# Shaping an antibody against a winged helix protein

The target is a winged helix DNA-binding domain-containing protein from Bradyrhizobium, possibly just one domain of it. The site spans a helical surface and the neighbouring loops and strand.

Target sequence: MTDNTAPFAHLGLERAIALRWTLRDIKAKRLKLSPVSAGDLNILTELGLIEMRDDVPVLTNAGHAVLD

Starting antibody Fv: VH: EVQLVQSGGGLVKPGGSLRLSCAASGITSSNPSMSWVRQAPGKGLEWVSVIYSSGNTYYADSVKGRFTISRDNSKNTLYLQMNSLRAEDTAVYYCARYGDPYNIFNGFAYWGQGTLVTVSS VL: DIQMTQSPSSLSASVGDRVTITCRASQSIDSFLNWYQQKPGKAPKLLIYAASTLQSGVPSRFSGSGSETEFTLTISSLHPDDFATYYCQQYYSPSSRTFGQGTKVEIK

Backbone model:
């Protein structure tokens, strides 16, 4: 029931929704137009949903799965 | 309760190598990020490296290319491989970890006891 | 890279004094700042995380405040156990965890 939201299970609903939007912005490479907080980057990195490549965030396979 | 027990320090000549170990004990249901932090004698804390649960690693500029962080999840052990050691690498090295895997932003709540590394001719 | 600057570098105080330590970041770090206490020969101890949240088991005389670039650790009434060195640490970027240079609190 919560497989696509399981990585966020320990976070409040509002925070989980915001992080999903951040993942979408990263996937679409919209960061210059829609800047993301480094706090979100820290959470998403710790959860294994993104990684930093040359200071640019990219989704991992797990990060893509969250958006499906 | 999580305890971090360190080993592997000692005296080494410049250009030499050492591997530090940090064994975690206690029950962990996840593998949150872990870091190495060092402190030169009489100086402040300097972050060295982090490894995330994903396996991704990052390093302070002062150690990039010379140090490698790794871990063996089957042994609950964190490592720091230090190559091309310099006199300025002399420090007490601590391993550190977040307190609650569900509370990602609660800082380094668990620290090892520290391991002295001395790089001297 | 995010640089953290503490002030003062050291201070002398008496038991019962109110002590204030400041940490400045070279760029906004939101509230992603920790405070640690360290005594000689010991590993650091986490006091405060997320700028203002008191770690479990830490006495309520410790408090943190601030956001963005300026942060403050306050000890409302200094105890003998509080003579130590204090460090701030940013965790804003996933690729670094920079510490301030430390503030030594000594007995007057």
């Amino acid at each position: 029931m919560t497989d696509n939201t399981a990585p966020f299970a320990h976070l409040g609903l509002e925070r989980a929704i915001a992080l999903r939007w951040t993942l979408r912005d990263i996937k679409a490479k919209r960061l210059k137009l829609s800047p993301v907080s480094a706090g979100d980057l820290n959470i998403l990195t710790e959860l294994g949903l993104i990684e930093m490549r040359d200071d640019v965030p990219v989704l991992t396979n797990a990060g893509h799965a969250v958006l499906d | 309760e999580v305890q971090l027990v360190q080993s592997g320090g000692g005296l080494v000549k410049p250009g030499g190598s050492l591997r530090l170990s940090c064994a975690a004990s206690g029950i962990t249901s996840s593998n949150p990020s872990m870091s190495w932090v060092r402190q030169a004698p009489g100086k402040g804390l300097e972050w060295v490296s982090v490894i995330y649960s994903s396996g991704n690693t990052y390093y302070a500029d002062s150690v990039k290319g010379r140090f490698t962080i790794s871990r063996d999840n089957s042994k609950n052990t964190l490592y720091l491989q230090m190559n091309s050691l310099r006199a300025e690498d002399t420090a007490v090295y601590y391993c550190a970890r977040y307190g609650d895997p569900y509370n990602i932003f609660n800082g380094f709540a668990y620290w090892g006891q520290g391991t002295l590394v001395t790089v001297s001719s | 890279d995010i640089q953290m600057t503490q002030s003062p570098s050291s201070l002398s105080a008496s038991v019962g004094d109110r002590v204030t330590i400041t940490c400045r970041a070279s760029q906004s770090i939101d509230s992603f700042l920790n405070w640690y206490q360290q005594k000689p020969g010991k590993a650091p101890k986490l006091l405060i995380y997320a700028a203002s949240t008191l770690q479990s088991g830490v006495p309520s005389r410790f408090s943190g405040s601030g956001s963005e670039t300026e942060f403050t650790l306050t000890i409302s009434s200094l105890h003998p156990d509080d003579f130590a060195t204090y460090y701030c640490q940013q965790y804003y970027s996933p690729s670094s965890r920079t510490f301030g240079q430390g503030t030594k609190v000594e007995i007057k």

All structures and outcomes here come from computer prediction, with no experimental check. Numbering runs sequentially along each chain. Each candidate is built from, and compared with, the parent, meaning the best design so far.

## The loops around target Glu46

Q: The starting design has no reliable pose, so its contacts are unknown. What does heavy-chain Tyr98Arg, in CDR-H3, do?

A: Predicted affinity is higher, and this candidate becomes the parent. Arg98 forms a salt bridge with target Glu46, and the paired charges probably anchor the antibody.

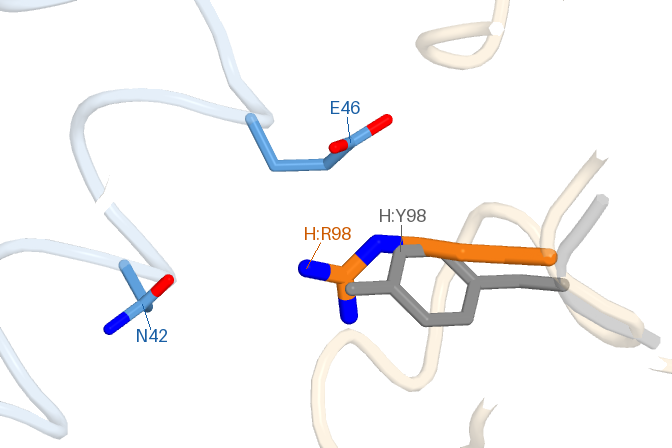
Heavy-chain Tyr98Arg with target Asn42 and Glu46; in close-ups, old side chains are gray, new ones orange and target residues blue. Each close-up shows one of several predicted models, with close polar atoms joined by dashes; the description keeps to bonds found in a majority of the models.

Q: Heavy-chain Pro32 has no steady contact, Ser33 hydrogen-bonds to target Glu46, and Ser53 grazes target Glu46, Leu47 and Gly48. What follows from Pro32Leu, Ser33Asp and Ser53Pro, in CDR-H1 and CDR-H2?

A: Predicted affinity is much lower, and no dependable pose emerges. Asp33 may repel Glu46, although the proline changes could also distort the loops.

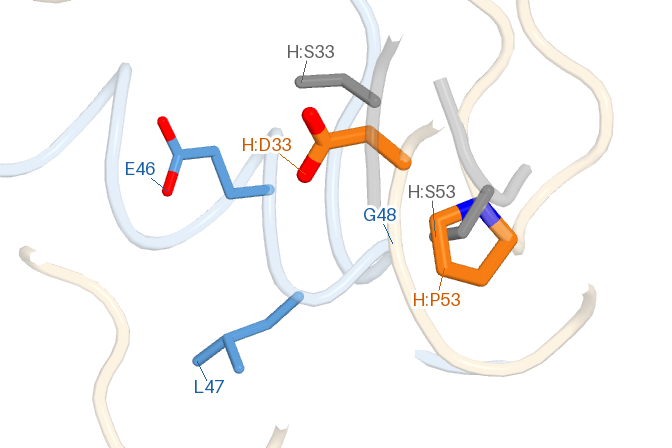
Heavy-chain Ser33Asp and Ser53Pro with target Glu46, Leu47 and Gly48.

Q: Heavy-chain Ile104 lies against target Ile43 and Glu46. In light-chain CDR-L3, Tyr92 meets target Ala38 and bonds to Asn42 through its backbone, while Pro94 touches target Leu41, Asn42 and Thr45. How does heavy-chain Ile104Pro fare with light-chain Tyr92Ile and Pro94Phe?

A: The trio gives higher predicted affinity and is kept. Pro104 covers Ile43 and Leu47, Ile92 retains Ala38, and Phe94 spans Leu41, Thr45 and Met52. Heavy-chain Asp100 and Asn103 also reach target His10. Better hydrophobic matching is plausible, but no one change can take the credit.

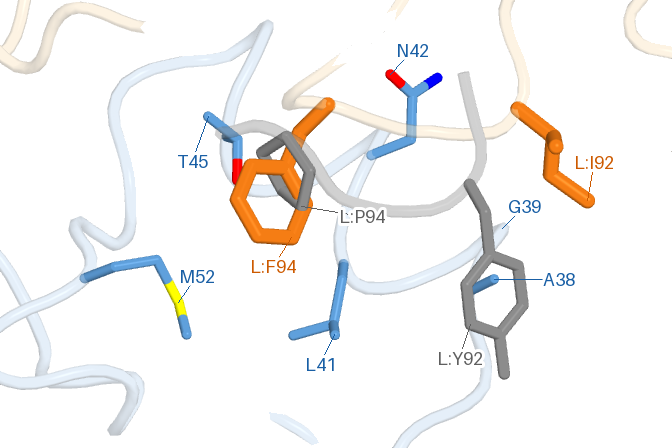
Light-chain Pro94Phe and Tyr92Ile with target Ala38, Leu41, Thr45 and Met52.

Q: Heavy-chain Tyr52, in CDR-H2, rests on target Thr45 and Glu46. What about Tyr52His?

A: Predicted affinity is higher, so His52 stays. It touches only Thr45; the smaller ring may leave more room around Glu46.

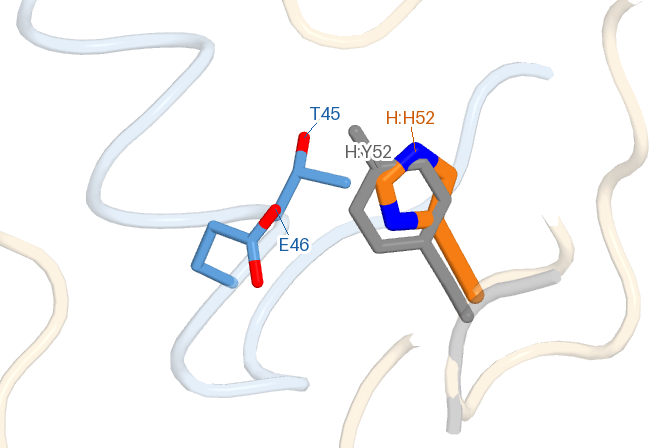
Heavy-chain Tyr52His with target Thr45 and Glu46.

## The hydrophobic patches and their polar edges

Q: Heavy-chain Ser33 bonds to target Glu46, heavy-chain Phe105 contacts target Leu11 and Ile43, and light-chain Phe94 covers target Leu41, Thr45 and Met52. What happens with heavy-chain Ser33Ala and Phe105Tyr plus light-chain Phe94Pro?

A: The result is much lower predicted affinity. Tyr105 adds a hydrogen bond to target Arg15, but Ala33 barely reaches Glu46 and Pro94 misses Met52. Those losses may outweigh the new bond.

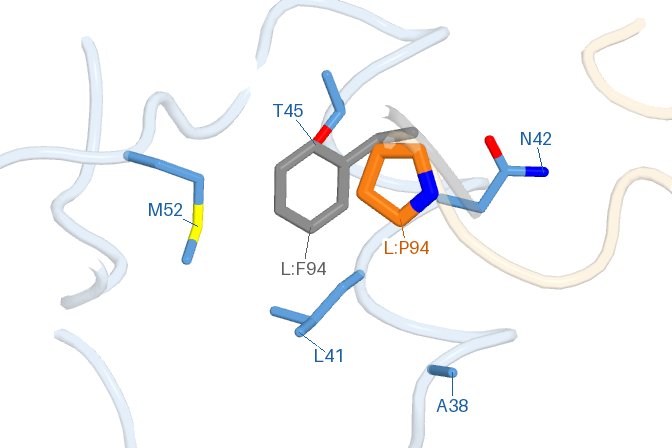
Light-chain Phe94Pro with target Leu41, Asn42, Thr45 and Met52.

Q: Heavy-chain Asp100 bonds to target His10, and Pro104 covers target Ile43 and Leu47. Light-chain Arg97 bonds to target Asn42 and pairs with Glu46. What comes of heavy-chain Asp100Gly and Pro104His with light-chain Arg97Leu?

A: Predicted affinity is far lower, with no trustworthy pose. Removing a positive partner of Glu46 is one likely cause, and a polar ring may suit the hydrophobic patch poorly.

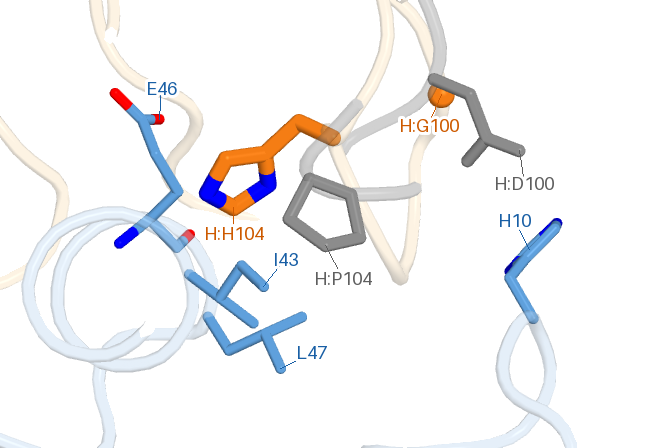
Heavy-chain Pro104His and Asp100Gly, laid onto the parent's pose, with target His10, Ile43 and Leu47.

Q: Light-chain Tyr91 bonds to target Asn42 through its backbone, Ile92 touches target Ala38, and Phe94 reaches target Met52. How do Tyr91Ser, Ile92Thr and Phe94Pro fare?

A: Predicted affinity ends up much lower, and the pose is uncertain. Together they may strip too much hydrophobic surface from CDR-L3.

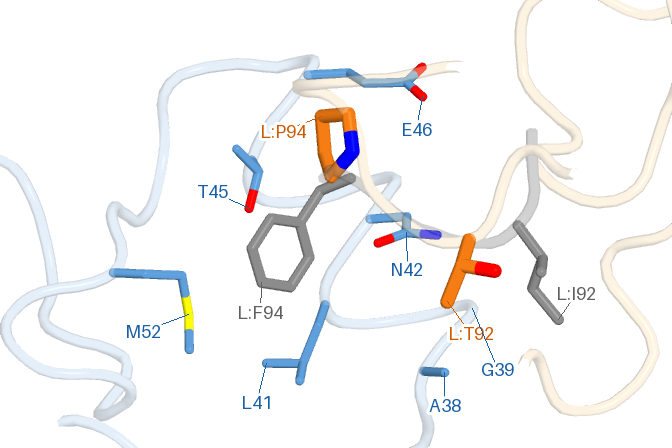
Light-chain Phe94Pro and Ile92Thr with target Ala38, Leu41, Thr45 and Met52.

Q: What does light-chain Phe94Leu do alone, where the ring covers target Leu41, Thr45 and Met52?

A: Predicted affinity is lower. Leu94 touches all three and Asn42, but heavy-chain contacts rearrange, with Arg98 losing its bond to the Glu46 backbone. A broad, flat ring seems to fit better.

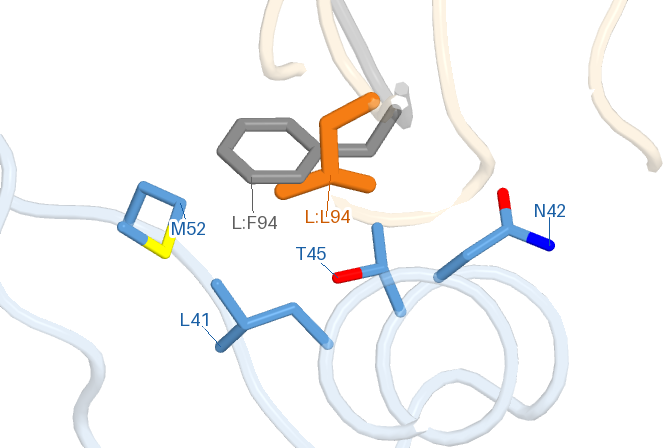
Light-chain Phe94Leu with target Leu41, Asn42, Thr45 and Met52.

Q: Heavy-chain His52 touches target Thr45, heavy-chain Pro104 covers target Ile43 and Leu47, and light-chain Ile92 meets target Ala38. What about heavy-chain His52Tyr and Pro104Ile with light-chain Ile92Val?

A: This candidate has far lower predicted affinity. The old contacts survive, and Tyr52 and Ile104 both press on Glu46, while heavy-chain Ser54 and Asn56 let go of target Glu51 and Met52. Crowding near Glu46 may shift the antibody.

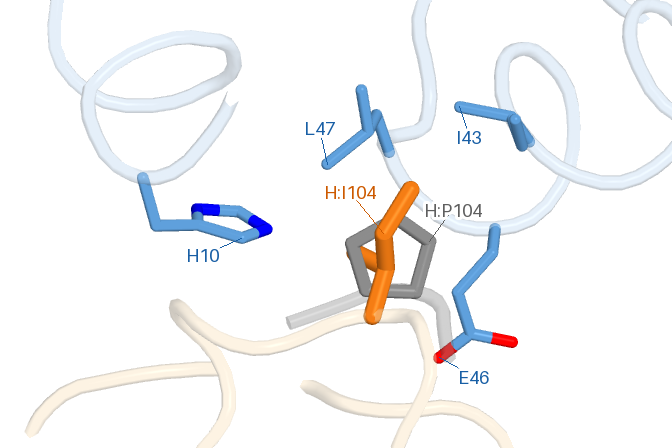
Heavy-chain Pro104Ile with target Ile43, Glu46 and Leu47.

Q: Heavy-chain Asp100 hydrogen-bonds to target His10. What is the effect of Asp100His?

A: Predicted affinity is essentially unchanged, and the parent stays. His100 lies against His10, and heavy-chain Tyr102 and Pro104 pick up target Pro7 and Leu11. Packing may make up for the lost bond.

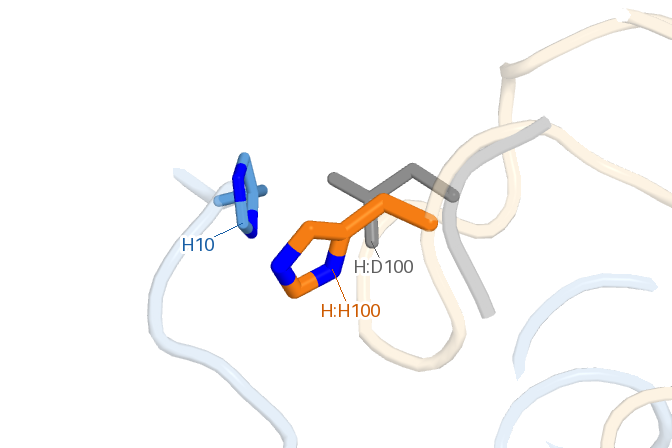
Heavy-chain Asp100His with target His10.

Q: Heavy-chain Arg98 pairs with target Glu46, light-chain Tyr91 bonds to target Asn42, and light-chain Phe94 covers the Leu41 patch. What follows from heavy-chain Arg98Asn with light-chain Tyr91Leu and Phe94Gln?

A: Predicted affinity is much lower, and no convincing pose remains. Losing both a charged anchor and a hydrophobic ring probably contributes.

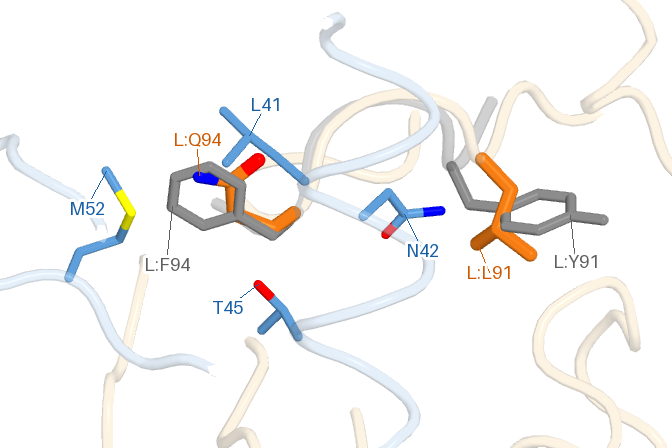
Light-chain Phe94Gln and Tyr91Leu with target Leu41, Asn42, Thr45 and Met52.

Q: Heavy-chain Ser33 bonds to target Glu46, while light-chain Tyr91 and Ile92 meet target Asn42 and Ala38. How does heavy-chain Ser33Asn do with light-chain Tyr91Phe and Ile92Val?

A: Lower predicted affinity results. All three keep their contacts, and heavy-chain Asp100 loses its His10 bond. The contacts do not reveal which change is responsible.

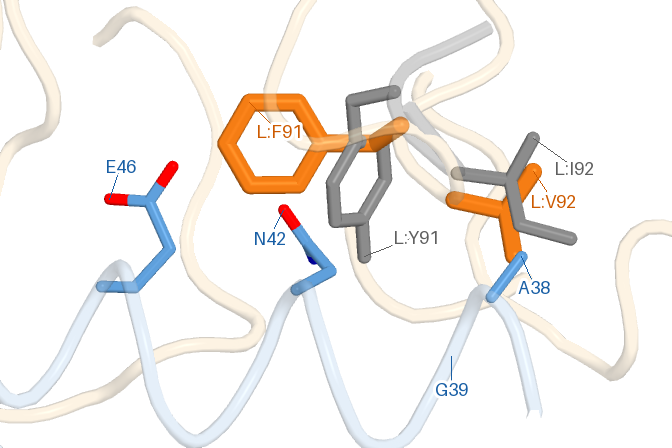
Light-chain Ile92Val and Tyr91Phe with target Ala38, Gly39 and Asn42.

## CDR-H3 and its surroundings

Q: Heavy-chain Phe105 sits against target Leu11 and Ile43. What does Phe105Leu do?

A: Predicted affinity is higher, making this the new parent. Leu105 touches the same pair, so a smaller, more flexible side chain may simply nestle better.

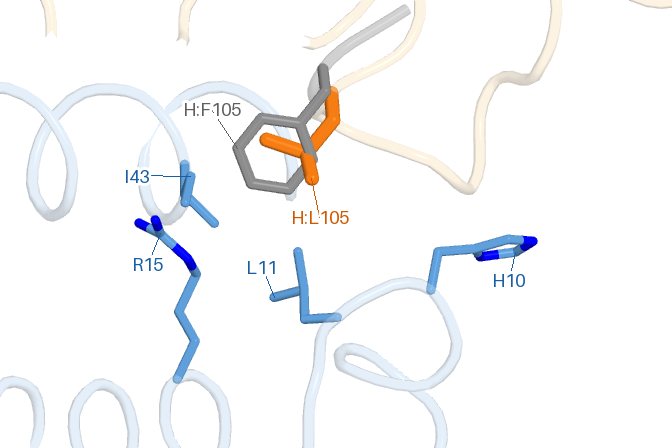
Heavy-chain Phe105Leu with target Leu11, Arg15 and Ile43.

Q: Heavy-chain Tyr102 and light-chain Tyr91 make backbone bonds to target His10 and Asn42, respectively; light-chain Asp30, in CDR-L1, has no steady contact. What about heavy-chain Tyr102Gly with light-chain Asp30Glu and Tyr91Ser?

A: With predicted affinity higher, all three carry forward. Glu30 forms a salt bridge with target Arg15, Ser91 keeps the backbone bond, and Gly102 only brushes the target. Glutamate's longer reach may help, though it is not tested alone.

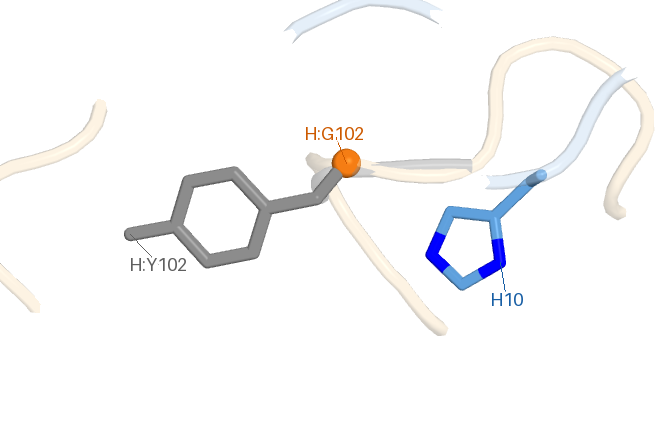
Heavy-chain Tyr102Gly with target His10.

Q: Heavy-chain Ser33 and Arg98 hold target Glu46, and Pro104 covers target Ile43 and Leu47. What happens with Ser33Ala, Arg98Tyr and Pro104Ile?

A: Predicted affinity is far lower. Ala33 still bonds to Glu46 through its backbone, but Tyr98 has no steady contact and Ile104 moves onto Asn42 and Glu46. The missing salt bridge probably matters.

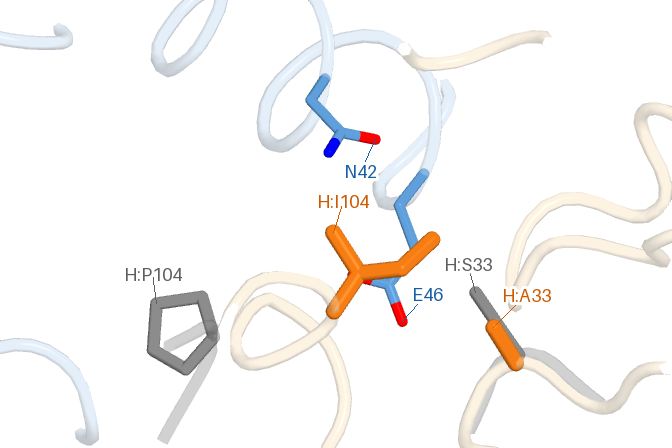
Heavy-chain Pro104Ile and Ser33Ala with target Asn42 and Glu46, the parent laid onto the new pose.

Q: Heavy-chain Ser33 hydrogen-bonds to target Glu46. How does Ser33Gln fare alone?

A: It gives much lower predicted affinity. Gln33 keeps the bond, but heavy-chain Ser54 loses target Glu51. The longer side chain may push the neighbouring loop away.

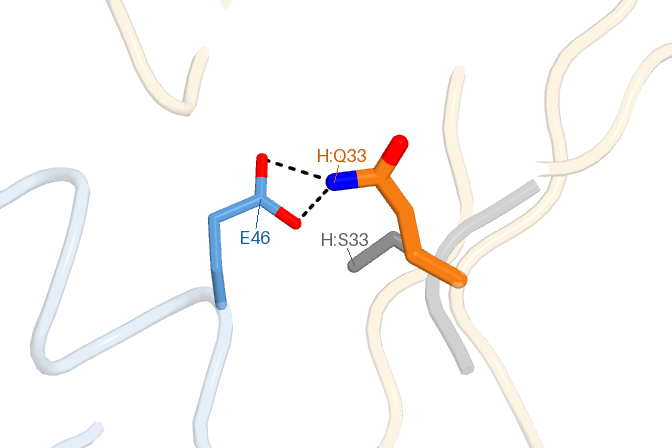
Heavy-chain Ser33Gln with target Glu46.

Q: Heavy-chain Pro104 covers target Ile43 and Leu47, light-chain Ile92 meets target Ala38 and Gly39, and light-chain Phe94 reaches target Met52. What comes of heavy-chain Pro104Ile with light-chain Ile92Tyr and Phe94Pro?

A: Predicted affinity is much lower. Tyr92 adds hydrogen bonds to Gly39 and Asn42, but Ile104 leaves Leu47, Pro94 misses Thr45 and Met52, and heavy-chain Leu105 loses Ile43. The extra bonds apparently cannot offset the disturbed packing.

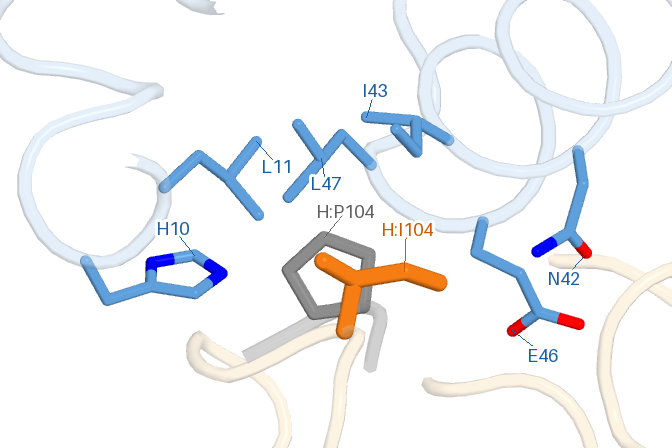
Heavy-chain Pro104Ile with target Leu11, Ile43, Glu46 and Leu47.

Q: Heavy-chain Asn103 rests on target His10. What does Asn103Gly do?

A: Far lower predicted affinity follows. Gly103 has no steady contact, Asp100 loses His10, and Pro104 leaves Ile43 and Leu47. Glycine may loosen CDR-H3 enough to displace its neighbours.

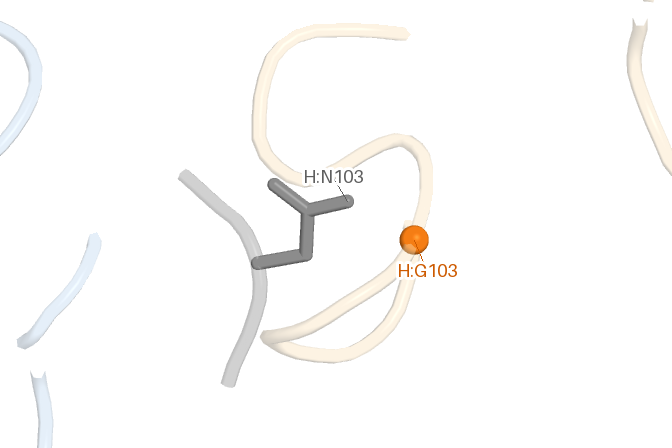
Heavy-chain Asn103Gly, the parent laid onto the new pose, with no target residue near enough to draw.

## What this target wants

The best design carries heavy-chain Tyr52His, Tyr98Arg, Tyr102Gly, Ile104Pro and Phe105Leu with light-chain Asp30Glu, Tyr91Ser, Tyr92Ile and Pro94Phe. Its predicted affinity is far higher than the start's, and its interface is modelled with confidence.

Final design: VH: EVQLVQSGGGLVKPGGSLRLSCAASGITSSNPSMSWVRQAPGKGLEWVSVIHSSGNTYYADSVKGRFTISRDNSKNTLYLQMNSLRAEDTAVYYCARRGDPGNPLNGFAYWGQGTLVTVSS VL: DIQMTQSPSSLSASVGDRVTITCRASQSIESFLNWYQQKPGKAPKLLIYAASTLQSGVPSRFSGSGSETEFTLTISSLHPDDFATYYCQQSISFSSRTFGQGTKVEIK

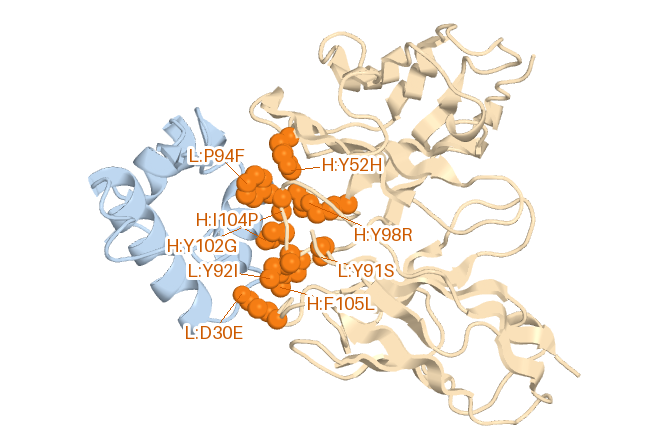
The final complex, with the target pale blue, the antibody pale orange and side chains that differ from the start as orange spheres.

The predictions favor surrounding target Glu46 with positive charges, from heavy-chain Arg98 and light-chain Arg97, and a small hydrogen-bond donor, heavy-chain Ser33. Nearby, heavy-chain position 52 prefers histidine to tyrosine.

They also favor hydrophobic side chains of the appropriate shape: compact heavy-chain Pro104 and Leu105 on target Leu11, Ile43 and Leu47, and aromatic light-chain Phe94 across target Leu41, Thr45 and Met52. At the edges, light-chain Glu30 complements target Arg15, and heavy-chain position 100 tolerates aspartate or histidine beside target His10.

The predictions argue against removing the arginines, lengthening heavy-chain Ser33, shrinking light-chain Phe94 or putting glycine at heavy-chain position 103. Keeping or adding a contact is not enough if the surrounding loops lose their fit.